# Recognition of Phytoplasma GrpE by an antibody Fv

The target was GrpE from Phytoplasma, or possibly one domain of it. GrpE is the nucleotide exchange factor of the chaperone DnaK.

Target sequence: MNKLKLQLEQQKKEFDEQILKNQAELINFKKRSKQQNIQDVKYASMNFIGDLLMPLEQLEKVLEYSTDNELLKKYLSGFRMIQQQIQNVLQTEGVEEIKALDKIFDPALHHAIETISDRKKPNKTNLKVLQKGYLYKEKILRPAMVQVNEWSDENGKN

Starting Fv: VH: QVQLQQSGPEDVKPGASVKISCKASGYSITSGFYFWNWVKQSPGKGLEWLAHIFSSEITYYNPSLKSRATLTVDKSSSTVYLELRSLTSEDSSVYYCARTDTRGGSFGMDYWGQGTTVTVSS VL: DIVMTQTPSSLPVSLGDQASISCRSSQSLSKSIVQSYLEWYLQKPGQSPKLLIYKVSNRASGVPDRFSGSGSGTDFTLKISRVEAEDLGIYYCFQYHIGRSTFGAGTKLELK

Predicted complex (target, then binder):
Amino acid sequence: MNKLKLQLEQQKKEFDEQILKNQAELINFKKRSKQQNIQDVKYASMNFIGDLLMPLEQLEKVLEYSTDNELLKKYLSGFRMIQQQIQNVLQTEGVEEIKALDKIFDPALHHAIETISDRKKPNKTNLKVLQKGYLYKEKILRPAMVQVNEWSDENGKN
Amino acid sequence: QVQLQQSGPEDVKPGASVKISCKASGYSITSGFYFWNWVKQSPGKGLEWLAHIFSSEITYYNPSLKSRATLTVDKSSSTVYLELRSLTSEDSSVYYCARTDTRGGSFGMDYWGQGTTVTVSS
Amino acid sequence: DIVMTQTPSSLPVSLGDQASISCRSSQSLSKSIVQSYLEWYLQKPGQSPKLLIYKVSNRASGVPDRFSGSGSGTDFTLKISRVEAEDLGIYYCFQYHIGRSTFGAGTKLELK
């Protein structure tokens, strides 16, 4: 068999191998793109919802105003009902509060912005929720901002 | 887009005080997701963390400040202030403000001001 | 205070090289009940620092995938798979801890 035939056969083999590699890469790219699109759609509202939480919490604080004026009480009650309706819409969309009070501190869900050392209370535990945290579906919108109790004995136990 | 705009350069004498401002703009809400940091950079010494303040106004200071610093926040103007008192030549540096964003489980000082040069000369 | 020791202090490279920067903490960052996070920053000449990596290994928004962080305990590493001209500058590791955060001394990434 002459040298030119062997060279052509080798080049064809290398070309066919490159085609198969390119086809596999395309399939893998399509799979990744589809998975990314599913996630993008699932969480499309996440940034909007996250930005909405603080104004709604400020509204909640305003609506906690206490008064003896009966007309003002009635107006505040009406606005509290509207706020509850907004919270129900968020819950239906998949927004849930992170229940952090009296839980063991979990850095995946909580952010400590205050620490104290009270040996009369459980170690590694959130004693106050300074700002509520929320989940959106399976992701964290924001962690719960907490006060953590942290103490140790003389040997660093607990 | 988020931008942090700091106040201009300060040229002061030993023993004086300065108050540096850092104004956030471009994103509509200053909230409990963010906290603010101050970072010092002296020639030849790199970066030194000085302090941070949360939206709750809970504040922590590097002991190196020797109680000479006060951080405040004005939420209505989205402005953070660093006041440094009893300045010495060792305080001559560039001072940066930086924001930490905790949304979505992210972290880190993701936006920095342009820096404020403080020069303390006798 | 937790001391962060960076090595090397200067790292001469050619464009396209792989670069590796080490950061070592004086105490384990995994022992704190309260969050202790390891971060990496790049400061280019005349610019403010820029966040590259948070929580040891997560790239910040807009950071190319040639940057990667790893490590645990006391030993942390930033790797750049193919150095580009825009990557030159001073790299700082940073340990976040509420009330007692610290920077490393910096590593200058520069051309040979």

The site combined a helical stretch, including Asp51 and Met54, with strands and loops bearing His111, Ile113 and the segment from Leu141 to Met145. Below, H: and L: mark the antibody's heavy and light chains, each numbered sequentially, and target residues carry no prefix. All structures and binding outcomes were predictions, with no measured affinities behind them.

## 1. L:Y96L

This substitution in CDR-L3 gave a poorer predicted binder than the starting design. L:Tyr96 had packed against His111, an arrangement that suits two flat rings. The leucine mutant could not be placed reliably, so loss of that pairing was only a plausible explanation.

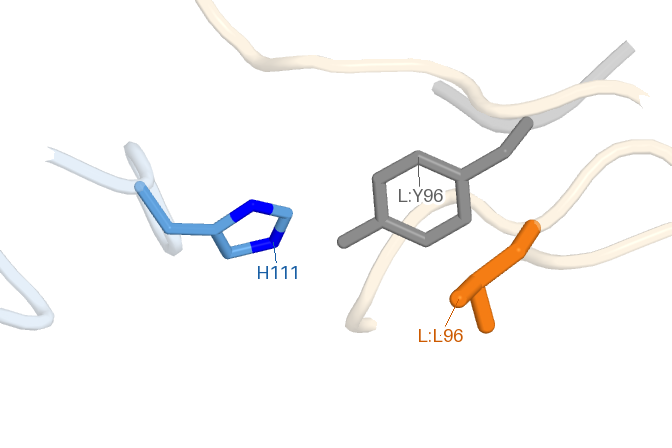
L:Y96L beside His111, with the old side chain in gray, the new one in orange and target residues in blue. Here and below, any dashes link polar atoms that lie close in one sampled model; the text goes by what most predictions agree on, which may be fewer bonds.

## 2. H:Y60F

With H:Y60F in CDR-H2, predicted affinity decreased. H:Tyr60 had formed a hydrogen bond to the backbone of Ile113, whereas phenylalanine, lacking the hydroxyl, only grazed that residue. New contacts elsewhere, with Gln131, Pro143 and Met145, apparently did not compensate.

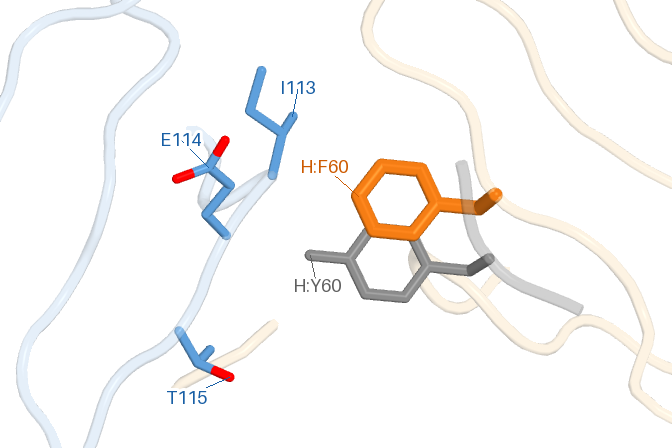
H:Y60F with Ile113, Glu114 and Thr115.

## 3. H:F54W

The H:F54W mutant, also in CDR-H2, came out behind in the prediction. H:Phe54 had rested on Ile113. The larger indole may have fitted this hydrophobic spot poorly, but the modelled complex was too uncertain to show it.

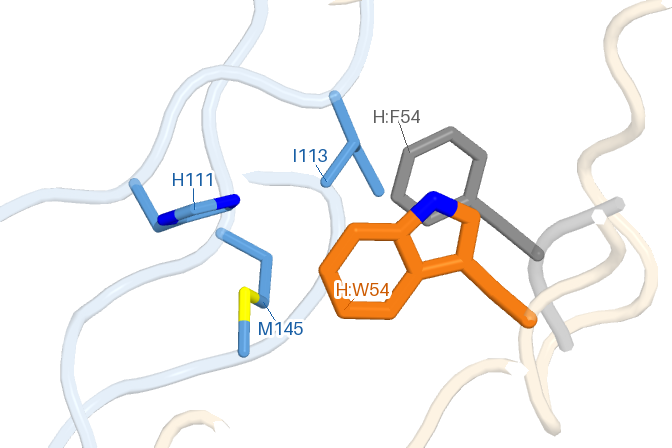
H:F54W near His111, Ile113 and Met145.

## 4. H:T102I

H:T102I in CDR-H3 produced a better predicted binder and became the current lead. Threonine had made only glancing contact with Pro143 and Met145, while isoleucine packed against both. Exchanging a hydroxyl for a longer hydrocarbon branch probably suited this nonpolar patch.

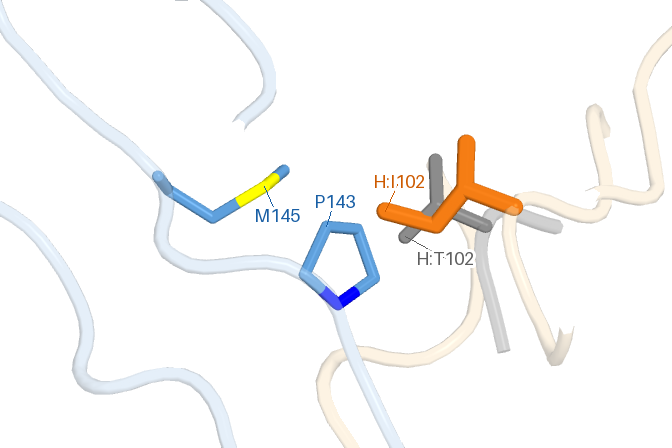
H:T102I facing Pro143 and Met145.

## 5. L:Y96T

Predicted affinity fell sharply with L:Y96T. In the current lead, L:Tyr96 both packed on His111 and formed a hydrogen bond to it. Threonine kept no lasting contact with the target, presumably because its hydroxyl sat on too short a side chain.

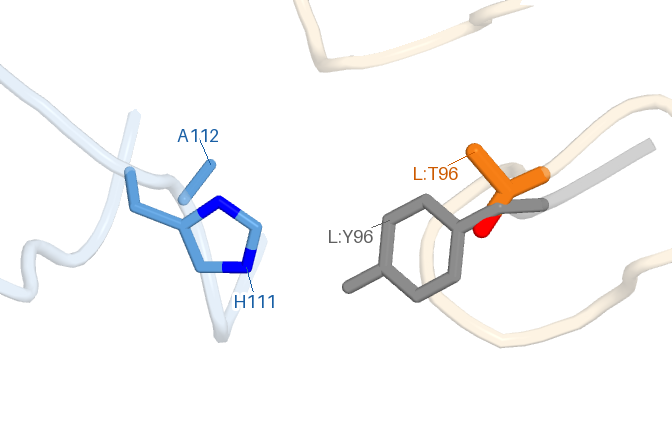
L:Y96T with His111 and Ala112.

## 6. L:Y96R

Arginine at the same position was inferior to the current lead by the score. Although long and able to donate hydrogen bonds, it did not settle against the target, and the His111 interactions vanished. H:Phe54 gained packing on Met145, evidently too little to offset this. Together with leucine and threonine, the result suggested that His111 favored an aromatic partner.

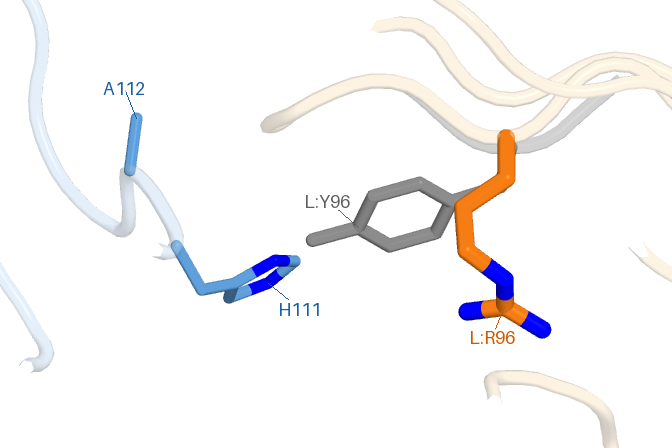
L:Y96R with His111 and Ala112.

## 7. H:I102T + H:M109L

This CDR-H3 double mutant was a far poorer predicted binder. The restored threonine packed on Met145 but not Pro143, and neither residue at H:109 engaged the target steadily. Elsewhere, H:Phe33 lost Arg142 and L:Tyr96 lost His111. The reversion surrendered a known gain in the prediction, and the leucine may have disturbed the loops indirectly, but it was never tested alone.

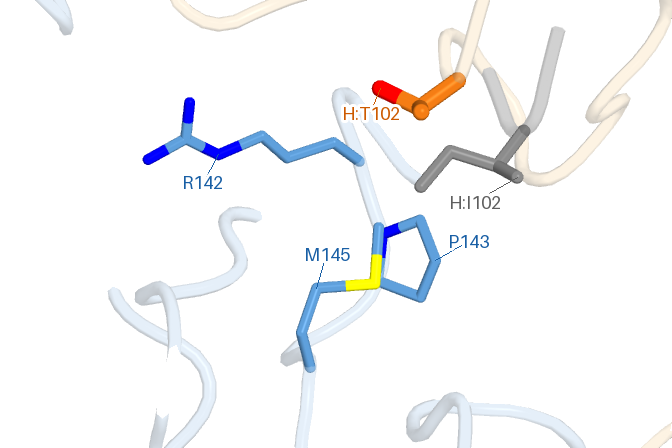
The H:I102T substitution near Arg142, Pro143 and Met145.

## 8. H:I102T + L:I33N

Pairing the same reversion with L:I33N in CDR-L1 was expected to hurt binding badly. H:Ile102 had covered Pro143 and Met145, while L:Ile33 had packed against Phe105, Lys124 and Glu150, with a backbone hydrogen bond to the last. Both substitutions replaced hydrocarbon with polar groups, a likely cost. No dependable binding geometry emerged, and their shares of the loss remained unclear.

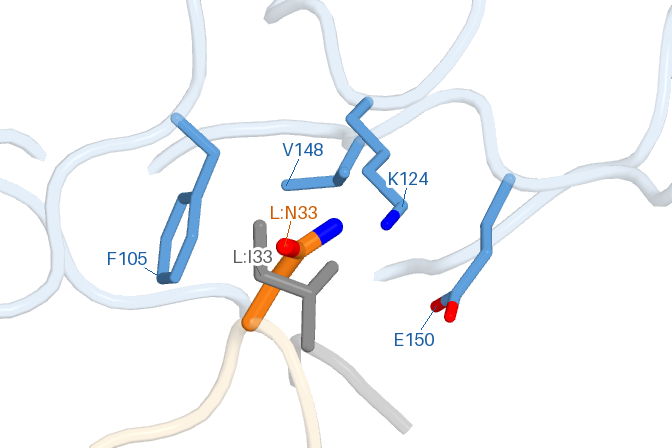
The L:I33N substitution among Phe105, Lys124, Val148 and Glu150.

## 9. H:F54P

The H:F54P mutant finished far behind the current lead in the prediction. Proline removed the aromatic ring that had lain on Ile113 and may also have distorted CDR-H2 by restricting its backbone. As with tryptophan, the model offered no trustworthy pose with which to check the explanation.

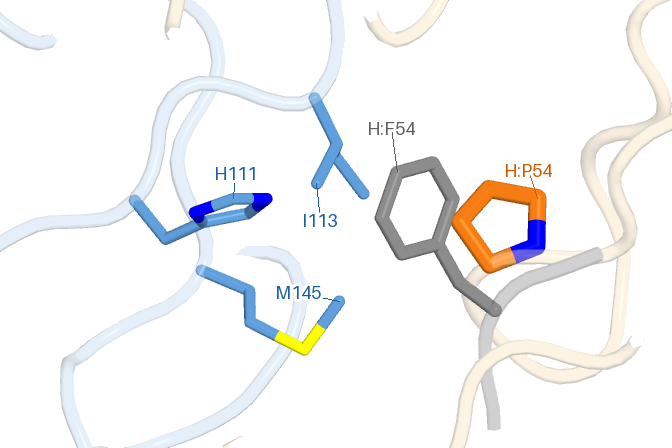
H:F54P near His111, Ile113 and Met145.

## 10. H:I102S

Serine at H:102 greatly decreased predicted affinity. Its placement was uncertain, but so small and polar a residue was unlikely to cover Pro143 and Met145 as isoleucine had. This agreed with the earlier preference for isoleucine over threonine.

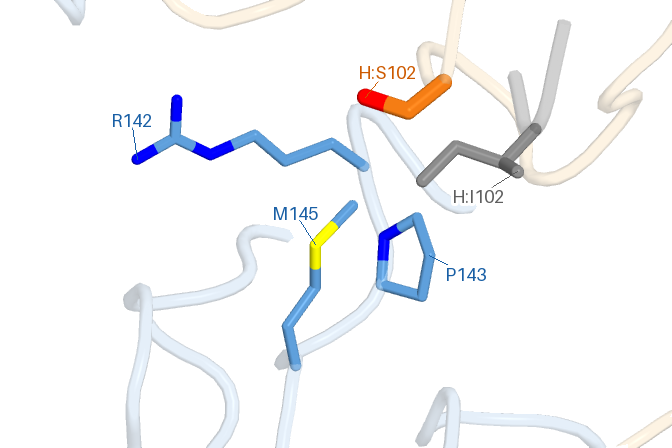
H:I102S with Arg142, Pro143 and Met145.

## 11. H:I58Y

H:I58Y in CDR-H2 left predicted affinity essentially unchanged. Tyrosine kept the isoleucine's packing on Ile113 and Glu114 and also reached Leu130. H:Phe33 exchanged Gly50 for Met54, and H:Phe35 met His111 and Met145. The contacts did not explain why this wider footprint brought no benefit, and the current lead retained isoleucine.

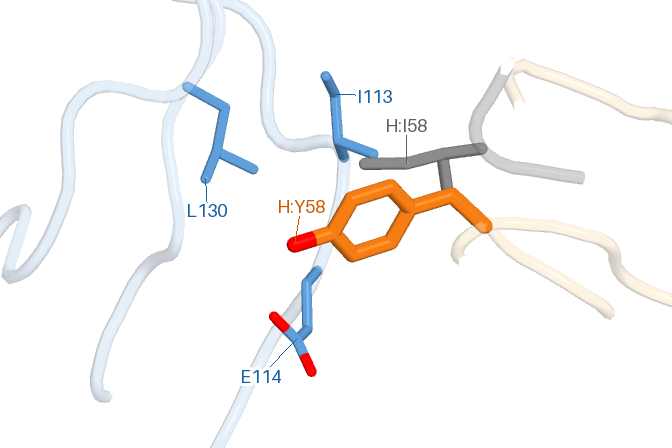
H:I58Y with Ile113, Glu114 and Leu130.

## 12. L:Q35N

Predicted affinity increased with L:Q35N in CDR-L1, and the substitution was carried forward. Glutamine had touched Pro107 in the starting design but had no stable partner in the current lead. Asparagine packed against Phe105 and His111 and formed hydrogen bonds to the backbone of His110 and Ala112. One methylene shorter, it seemed to hold its amide at a suitable distance from the target's main chain.

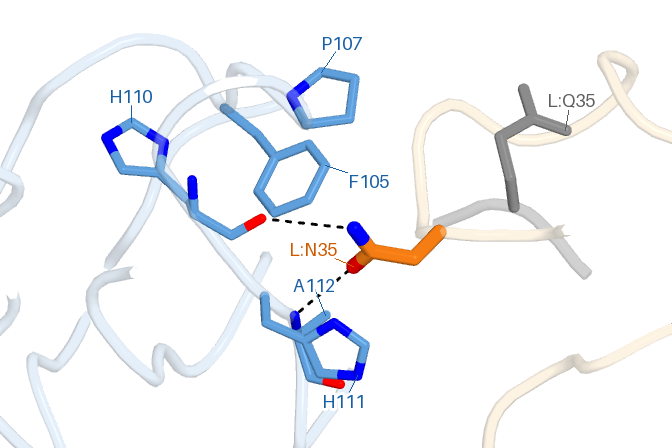
L:Q35N among Phe105, Pro107, His110, His111 and Ala112.

## 13. H:D101N + L:I98V

This pair, in CDR-H3 and CDR-L3 respectively, was superior by the score and became the current lead. H:101 lost its negative charge but had no steady target contact in either form, and L:Val98 packed on Ile113 as isoleucine had.

The contact changes lay elsewhere. The backbone of H:Gly32 gained a hydrogen bond to Gln131, while H:Arg103 gained one to the Asn47 backbone and packed on Gly50. L:Ser32 and L:Ile33 lost their hydrogen bonds to Glu150, and L:Ile33 left Phe105. A small shift toward the heavy-chain contacts may have been responsible, but neither substitution could be credited alone.

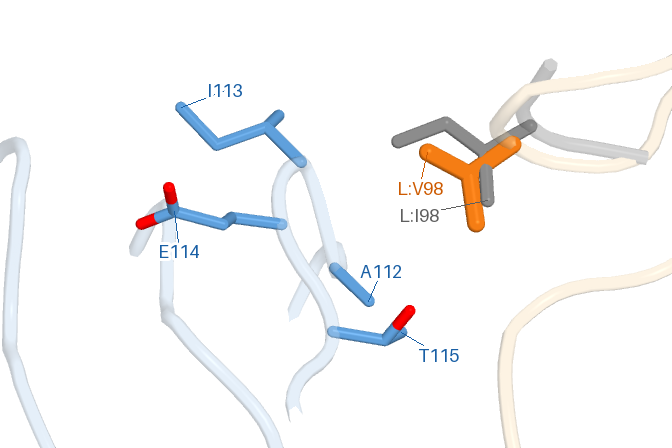
The L:I98V substitution with Ala112, Ile113, Glu114 and Thr115.

## 14. L:V98D

The L:V98D mutant was a much poorer predicted binder. Valine had packed on Ile113, whereas aspartate merely brushed Ile113 and Thr115. H:Ile58 also lost Ile113 and Glu114, and H:Ile102 lost Pro143, although new contacts with Ile113, Arg142 and Glu150 formed elsewhere. A carboxylate was probably costly to place beside a hydrophobic side chain and near the acidic Glu114.

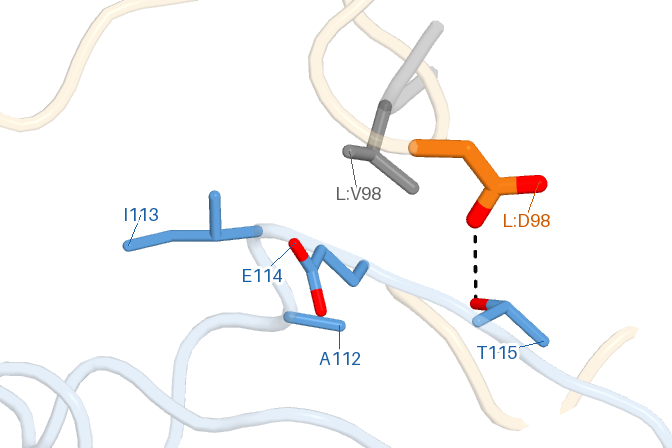
L:V98D with Ala112, Ile113, Glu114 and Thr115.

## What the predictions favored

The best design overall was mutant 13, carrying H:D101N + H:T102I + L:Q35N + L:I98V. It was a far better predicted binder than the starting Fv, although its interface was modelled with only moderate confidence.

Final Fv: VH: QVQLQQSGPEDVKPGASVKISCKASGYSITSGFYFWNWVKQSPGKGLEWLAHIFSSEITYYNPSLKSRATLTVDKSSSTVYLELRSLTSEDSSVYYCARTNIRGGSFGMDYWGQGTTVTVSS VL: DIVMTQTPSSLPVSLGDQASISCRSSQSLSKSIVNSYLEWYLQKPGQSPKLLIYKVSNRASGVPDRFSGSGSGTDFTLKISRVEAEDLGIYYCFQYHVGRSTFGAGTKLELK

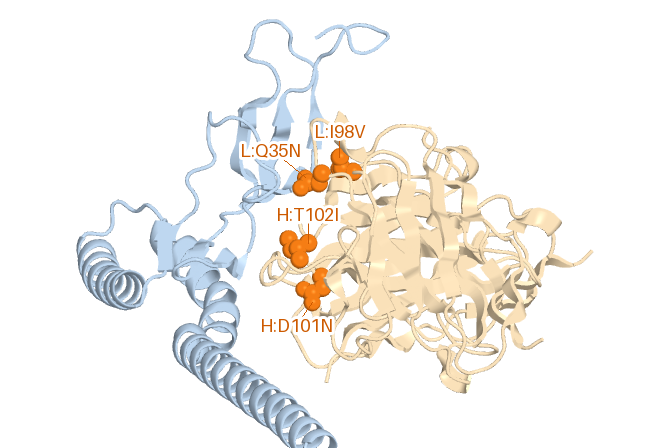
The final complex, with the target in pale blue, the binder in pale orange and side chains that differ from the start as orange spheres.

The predictions favored hydrophobic cover for the target's nonpolar patches: isoleucine at H:102 over Pro143 and Met145, and phenylalanine at H:54 with valine or isoleucine at L:98 against Ile113. H:58 accepted either isoleucine or tyrosine. They also favored well-placed polar groups, with L:Tyr96 at His111 and with H:Tyr60 and L:Asn35 bonding to the backbone between His110 and Ile113. The salt bridge from H:Arg103 to Asp51 and the backbone bond from H:Gly104 to Leu141 appeared in both the starting and final models, but neither position was varied.

The changes to avoid, by the same predictions, were small polar residues at H:102, a negative charge at L:98, tryptophan or proline at H:54, loss of the hydroxyl at H:60, and nonaromatic replacements for L:Tyr96.